# Substitutions in a minibinder against D-aminoacyl-tRNA deacylase

The target was D-aminoacyl-tRNA deacylase, an enzyme that removes D-amino acids from mischarged tRNAs. The site comprised strands near its C-terminus, together with neighboring strands, loops and helical segments.

Target sequence: MRAVVQRVDGASVVVDGETVGAIDGEGLCVLVGVTHDDTKEKAAQLARKLWSVRILHDEKSCSDLDAPLLVISQFTLYGDARKGRRPTWNAAAPGDVAEPLVDEVVAQLRALGATVATGRFGAQMRVSLTNDGPFTVLVEV

Starting sequence of the 70-residue binder: RINEYGIDIESTDETLVARKEGQVVMTMRKLPGGKVAIDYYLNVVALLPIHLGRDPIVQKFMGHKPIIIR

In silico complex, binder last:
Amino acid sequence: MRAVVQRVDGASVVVDGETVGAIDGEGLCVLVGVTHDDTKEKAAQLARKLWSVRILHDEKSCSDLDAPLLVISQFTLYGDARKGRRPTWNAAAPGDVAEPLVDEVVAQLRALGATVATGRFGAQMRVSLTNDGPFTVLVEV
Amino acid sequence: RINEYGIDIESTDETLVARKEGQVVMTMRKLPGGKVAIDYYLNVVALLPIHLGRDPIVQKFMGHKPIIIR
């Protein structure tokens, strides 16, 4: 399971011209990709890492600041085109496997006490964010 | 340029646009205080989130490299 994590000053998701999820102020925007070998245990591990990573203001975590997270599914995080001209998605789990596991990341974060906004799984999403300085983090579990 | 993924990057000092097959998939715009406004057009062809920290043009535009956590 992979995530691209960005420190943000606000983020939102628009589907069909309507905002379906947003966070205000300092927080994390998290794009999650699911592979075939992923499990609910890996989703729980990712959630704990996201909650505790100290990349916010003054080396604080979301848990320290009660900062919100925007969590969005992104299957292309498992795209492989390193030696090919055409990307492949063979490492990306199918939607019926991926959606419950992204939901599990969100559920585990909420069980930890996080405020979590989401996108719409499988929709064409426009994600707008303000990246707040140098912290872009790649997490793999 | 991320040509090996079929993505063309055009940047100025203040803006960056990434396209796949002519379609905009990401934009970046510099803001005051070292912040960057980013729009991702997350359709079935968007590869850019995984390559944000790996492309040298994007890294130079943003002024940082990604941190890997395992």

All structures and binding outcomes were computed rather than measured. Each variant was made from, and compared with, the best design so far, called the parent. Substitutions always refer to the binder.

## 1. I67L

The I67L variant's affinity was estimated to be close to the parent's. In the binder's fifth strand, leucine lost isoleucine's packing against target F135 but kept the backbone hydrogen bonds to target T136 and L138, suggesting that this packing was dispensable. The parent was retained.

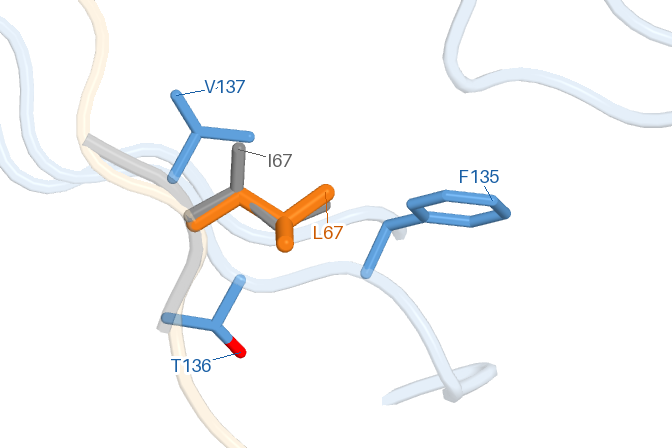
I67L beside target F135, T136 and V137, with the old side chain gray, the new one orange and target residues blue. The close-ups each come from a single predicted structure, whose polar contacts are dashed; a bond that most other predictions lack is treated as absent in the text.

## 2. I67R

The sequence containing I67R was predicted to bind more tightly and became the parent. Arginine kept the backbone bond to target L138 but lost the bond to T136 and the packing against F135. These contacts did not explain the gain.

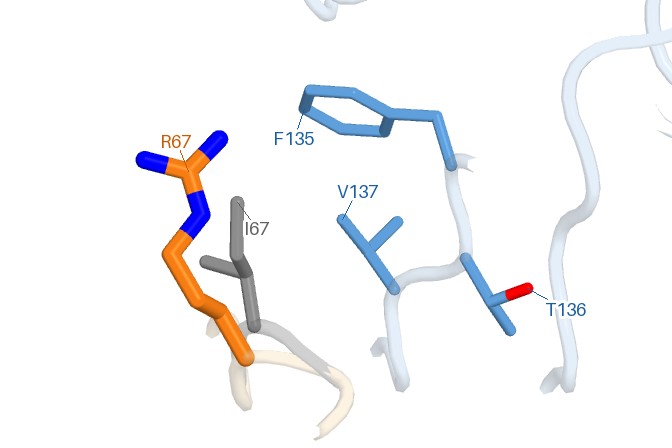
I67R beside target F135, T136 and V137.

## 3. Y5Q and I69K

Together, Y5Q and I69K reduced predicted binding and were discarded. Binder loop residue Y5 had rested against target A81 and R82, whereas glutamine only grazed A81. In the fifth strand, lysine lost isoleucine's packing against target V137 and its backbone bonds to L138 and E140. Binder R67 and R70 also lost backbone bonds, suggesting that the strand had loosened, although neither substitution was tested alone.

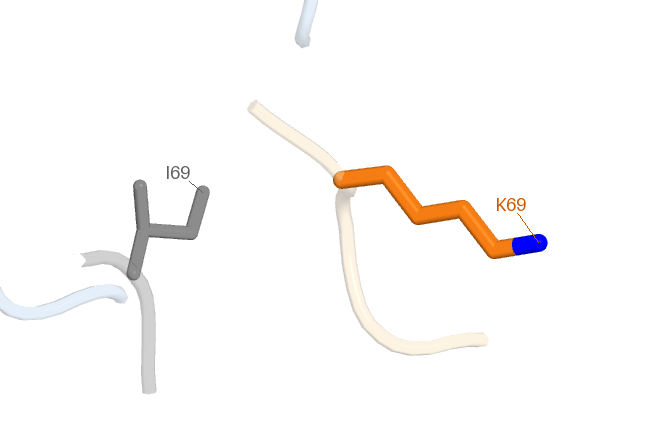
I69K, with the old binder laid onto the new pose.

## 4. K35L

In terms of predicted binding, K35L was a large step backward and was rejected. In the fourth strand, lysine had formed a salt bridge with target D9 and packed against T130 and D132. The variant could not be placed reliably, possibly because leucine offered no positive charge to this acidic patch.

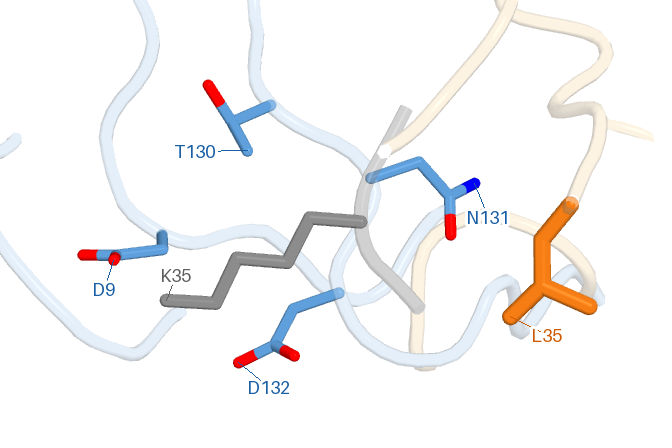
K35L laid onto the parent's pose, beside target D9, T130, N131 and D132.

## 5. A37S and L47F

With A37S and L47F, binding was expected to be on par with that of the parent, which was kept. Serine, like alanine, only brushed target L129 and T130 from the fourth strand. At binder loop position 47, packing against target P87 and W89 gave way to a backbone hydrogen bond to T76.

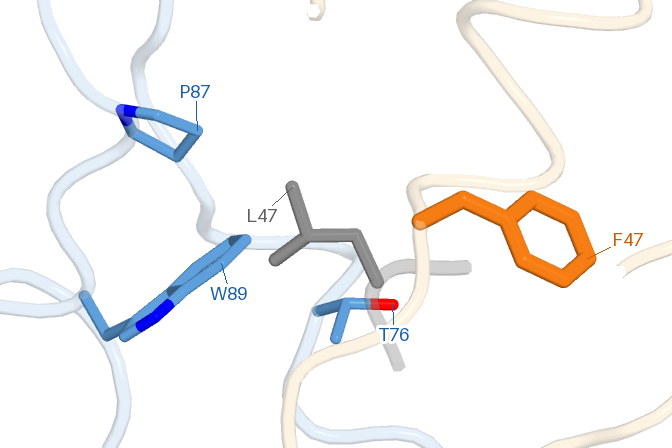
L47F beside target T76, P87 and W89.

## 6. L48N and G53V

The affinity of the variant with L48N and G53V was estimated to be far higher, and both substitutions were carried forward. In the loop before the binder's first helix, leucine had hardly reached target T76. Asparagine hydrogen-bonded to the backbone of target T76, L77 and G79 and packed against T76 and L77. Within the helix, valine added packing against target V4, where glycine had made no steady contact.

An amide can satisfy exposed backbone groups as leucine cannot, while valine supplies nonpolar surface that glycine lacks. Either or both could have produced the gain.

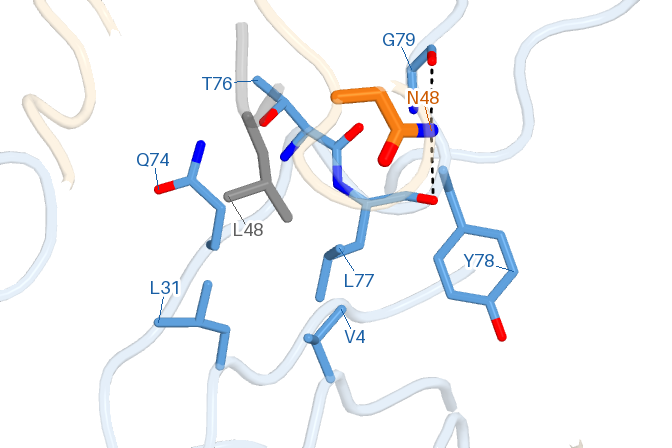
L48N amid target residues including Q74, T76, L77 and G79.

## 7. I38K and A46I

The sequence containing I38K and A46I was predicted to bind far more loosely and was dropped. Binder I38, in the fourth strand, had paired with and packed against target L129, while binder loop residue A46 lightly touched target A81. No reliable arrangement emerged for the variant. A charge beside the nonpolar leucine was a plausible cause, as was crowding in the loop.

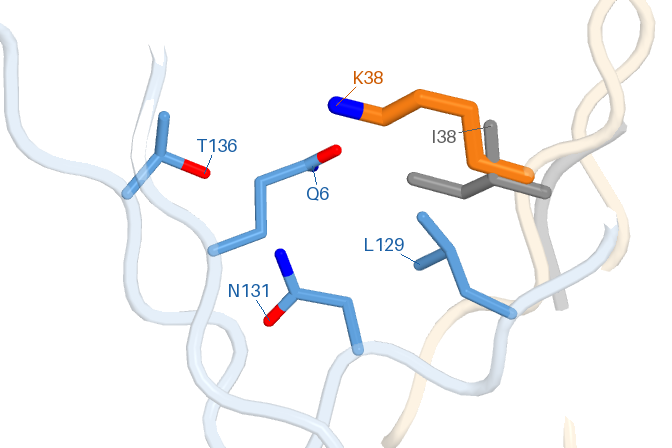
I38K laid onto the parent's pose, beside target Q6, L129, N131 and T136.

## 8. V36S and L42R

Combining V36S and L42R greatly reduced modelled binding, so neither was kept. These fourth-strand positions retained their backbone bonds to target N131 and M125. However, serine lost the packing against target P134, and arginine lost that against Q74, M125 and V127. Strand pairing apparently needed support from nonpolar side chains at one or both positions.

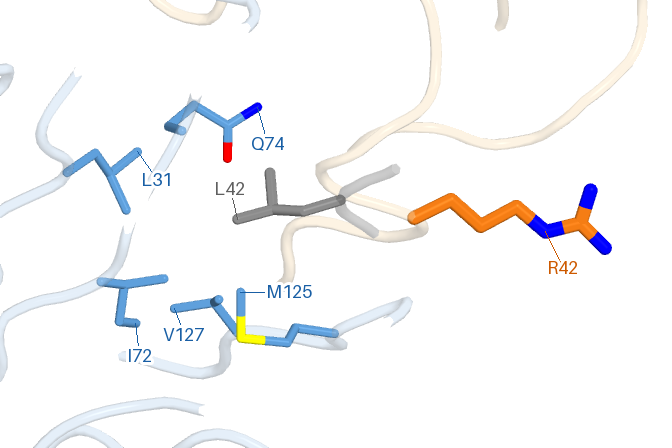
L42R beside target L31, I72, Q74, M125 and V127.

## 9. A37Y and H64Y

For predicted binding, A37Y with H64Y was neither a gain nor a loss, and the parent stood. Binder Y37 gained packing against target S128 and L129, while binder loop residue Y64 reproduced histidine's contacts with target P134, F135 and T136. Packing lost by binder V36, D39 and Y40 may have offset the addition.

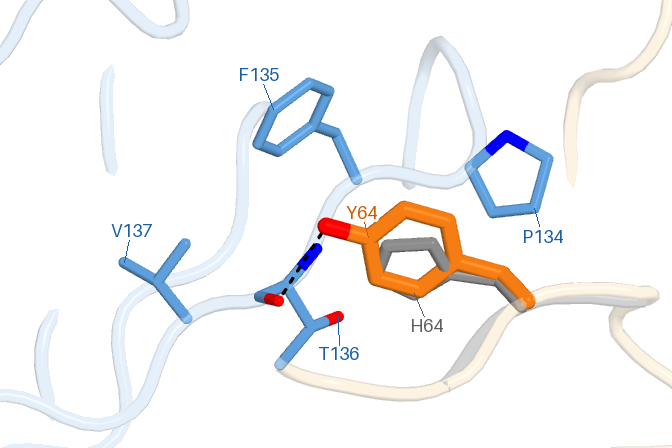
H64Y beside target P134, F135, T136 and V137.

## 10. A46P

For A46P, binding was expected to match the parent's. Alanine had skimmed target A81, whereas the proline ring lay against target W89. This new loop contact brought no evident benefit, and alanine was retained.

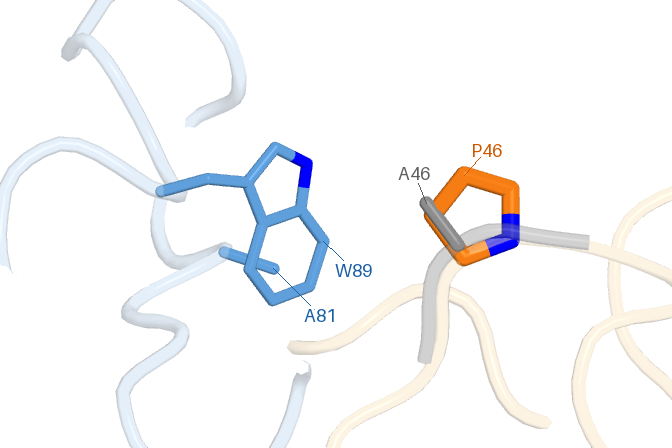
A46P beside target A81 and W89.

## 11. E4W and K20Y

With E4W and K20Y, estimated affinity was lower, and the pair was set aside. Tryptophan, in a loop where glutamate had grazed target R82, gained packing and a backbone bond with target K83. In the second strand, tyrosine lost lysine's hydrogen bond to the backbone of target A81. Binder N43 also lost its bonds to target Q74 and A123, so the polar losses may have outweighed the gains.

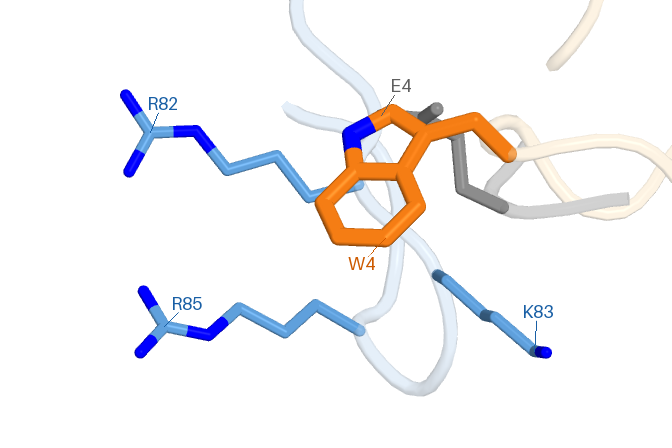
E4W beside target R82, K83 and R85.

## 12. N43W and P66N

The sequence containing the loop substitutions N43W and P66N was predicted to bind more loosely and was not adopted. Tryptophan lay along target Q124, M125 and R126 but gave up asparagine's hydrogen bonds to Q74 and A123. Binder N66 lost proline's packing against target T136 and L138. Either loss could have mattered.

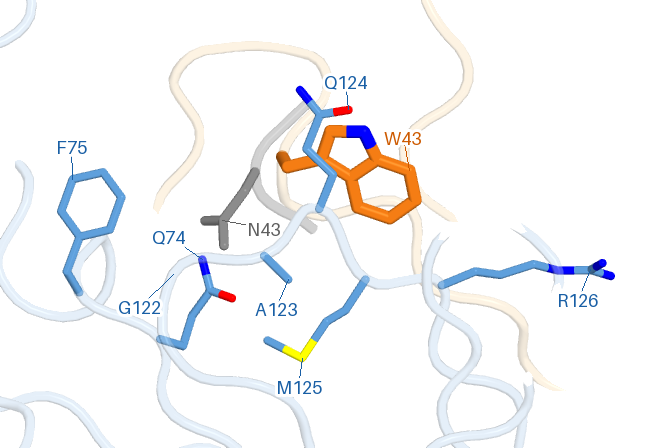
N43W amid target residues including Q74, A123, Q124, M125 and R126.

## 13. L47N and R67Y

L47N with R67Y did essentially nothing to computed binding, leaving the parent in place. Binder position 47 kept its backbone bond to target T76, and binder Y67 paired with target T136 as well as L138. Both positions bonded through the main chain, which may explain their tolerance of such different side chains.

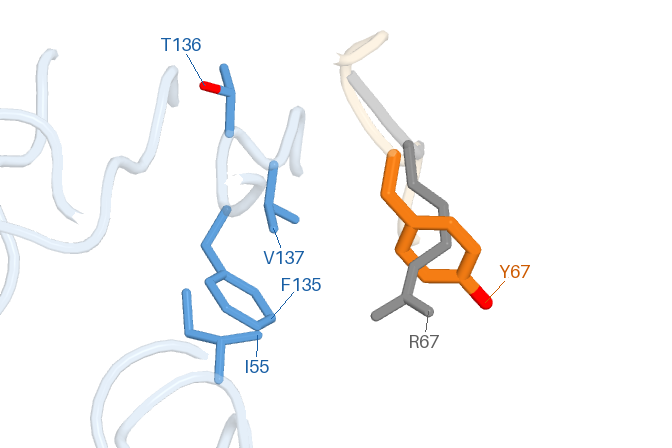
R67Y beside target I55, F135, T136 and V137.

## 14. V36L

In terms of predicted binding, V36L was a step backward, and valine stayed. Leucine preserved the backbone bond to target N131 and the packing against P134, while binder I38 replaced binder M62 against target N131. The contacts gave no clear explanation, although β-branched valine generally suits strands better.

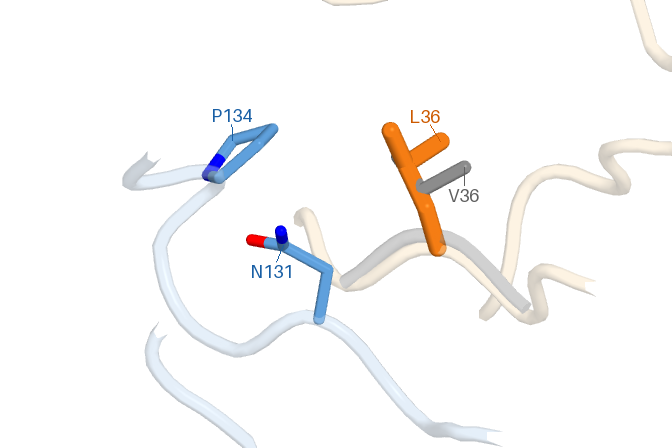
V36L beside target N131 and P134.

## 15. I38F and V53L

With I38F and V53L, binding was expected to be level with the parent's, and neither was carried forward. Phenylalanine kept the contacts with target L129 and also reached N131, consistent with room for a larger nonpolar group. In the helix, leucine only brushed target V4, against which valine had packed.

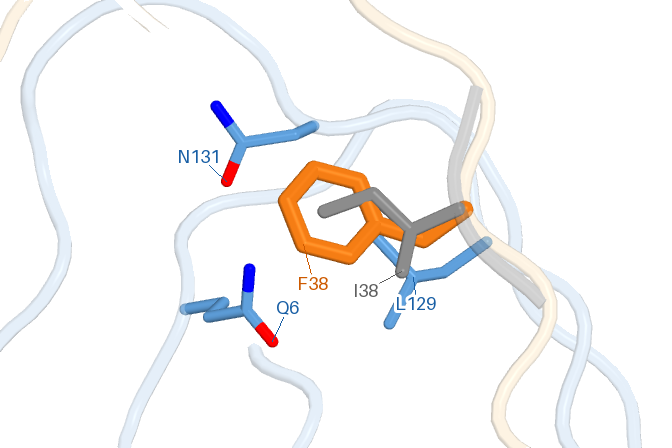
I38F beside target Q6, L129 and N131.

## 16. G34R and L47F

The variant with G34R and L47F had a higher estimated affinity and became the parent. In the loop before the fourth strand, arginine formed a backbone bond with target G133, which glycine had scarcely contacted. Phenylalanine kept the backbone bond to target T76, and binder Y40 gained packing against target L31. Extended backbone pairing was a plausible reason for the gain, but G34R was never tested alone.

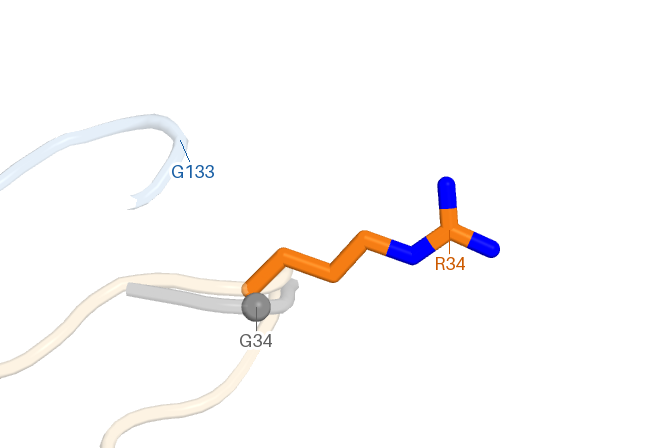
G34R beside target G133.

## 17. Y5F and Y41E

The sequence containing Y5F and Y41E was predicted to bind about as tightly as the parent, which was retained. Phenylalanine preserved the packing against target A81 and R82, suggesting that the hydroxyl was unnecessary. In the fourth strand, glutamate kept the packing against target R126 and added a salt bridge, perhaps offset by the cost of desolvating the charges.

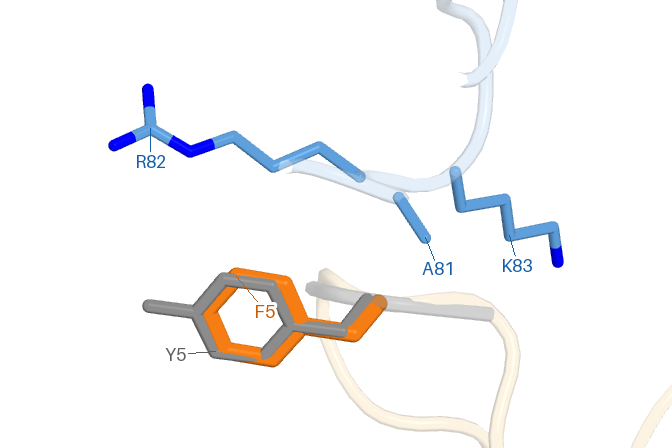
Y5F beside target A81, R82 and K83.

## Final design and target preferences

The best design was variant 16, carrying G34R, L47F, L48N, G53V and I67R. Its interface was confidently modelled, and its predicted binding was far stronger than the starting design's.

Final sequence: RINEYGIDIESTDETLVARKEGQVVMTMRKLPGRKVAIDYYLNVVAFNPIHLVRDPIVQKFMGHKPRIIR

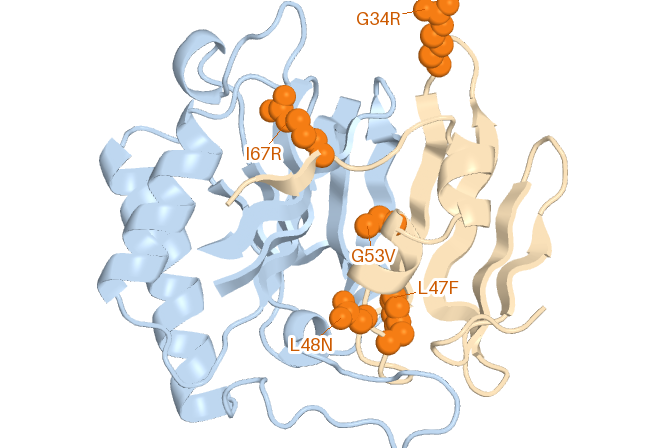
The final complex, with the target pale blue, the binder pale orange and side chains that differ from the start as orange spheres.

The predictions favored two paired binder strands: positions 36–42 along target M125–N131, and positions 67–69 along target T136–E140. They favored lysine at binder position 35 facing target D9, valine at 36, and nonpolar side chains at 38, 42 and 69. Binder loops were best served by hydrogen-bonding asparagines at 43 and 48 and an aromatic ring at 5. Arginine was preferred at 67, and arginine at 34 and valine at 53 accompanied gains, while positions 37 and 47 tolerated varied chemistry.

The predictions argued against removing the binder's charge at 35, placing leucine at 36, introducing positive charges at 38, 42 or 69, or trading hydrogen bonds at 20 and 43 for aromatic bulk. Except at 35, 36 and 67, these preferences rested on paired substitutions and were correspondingly less certain.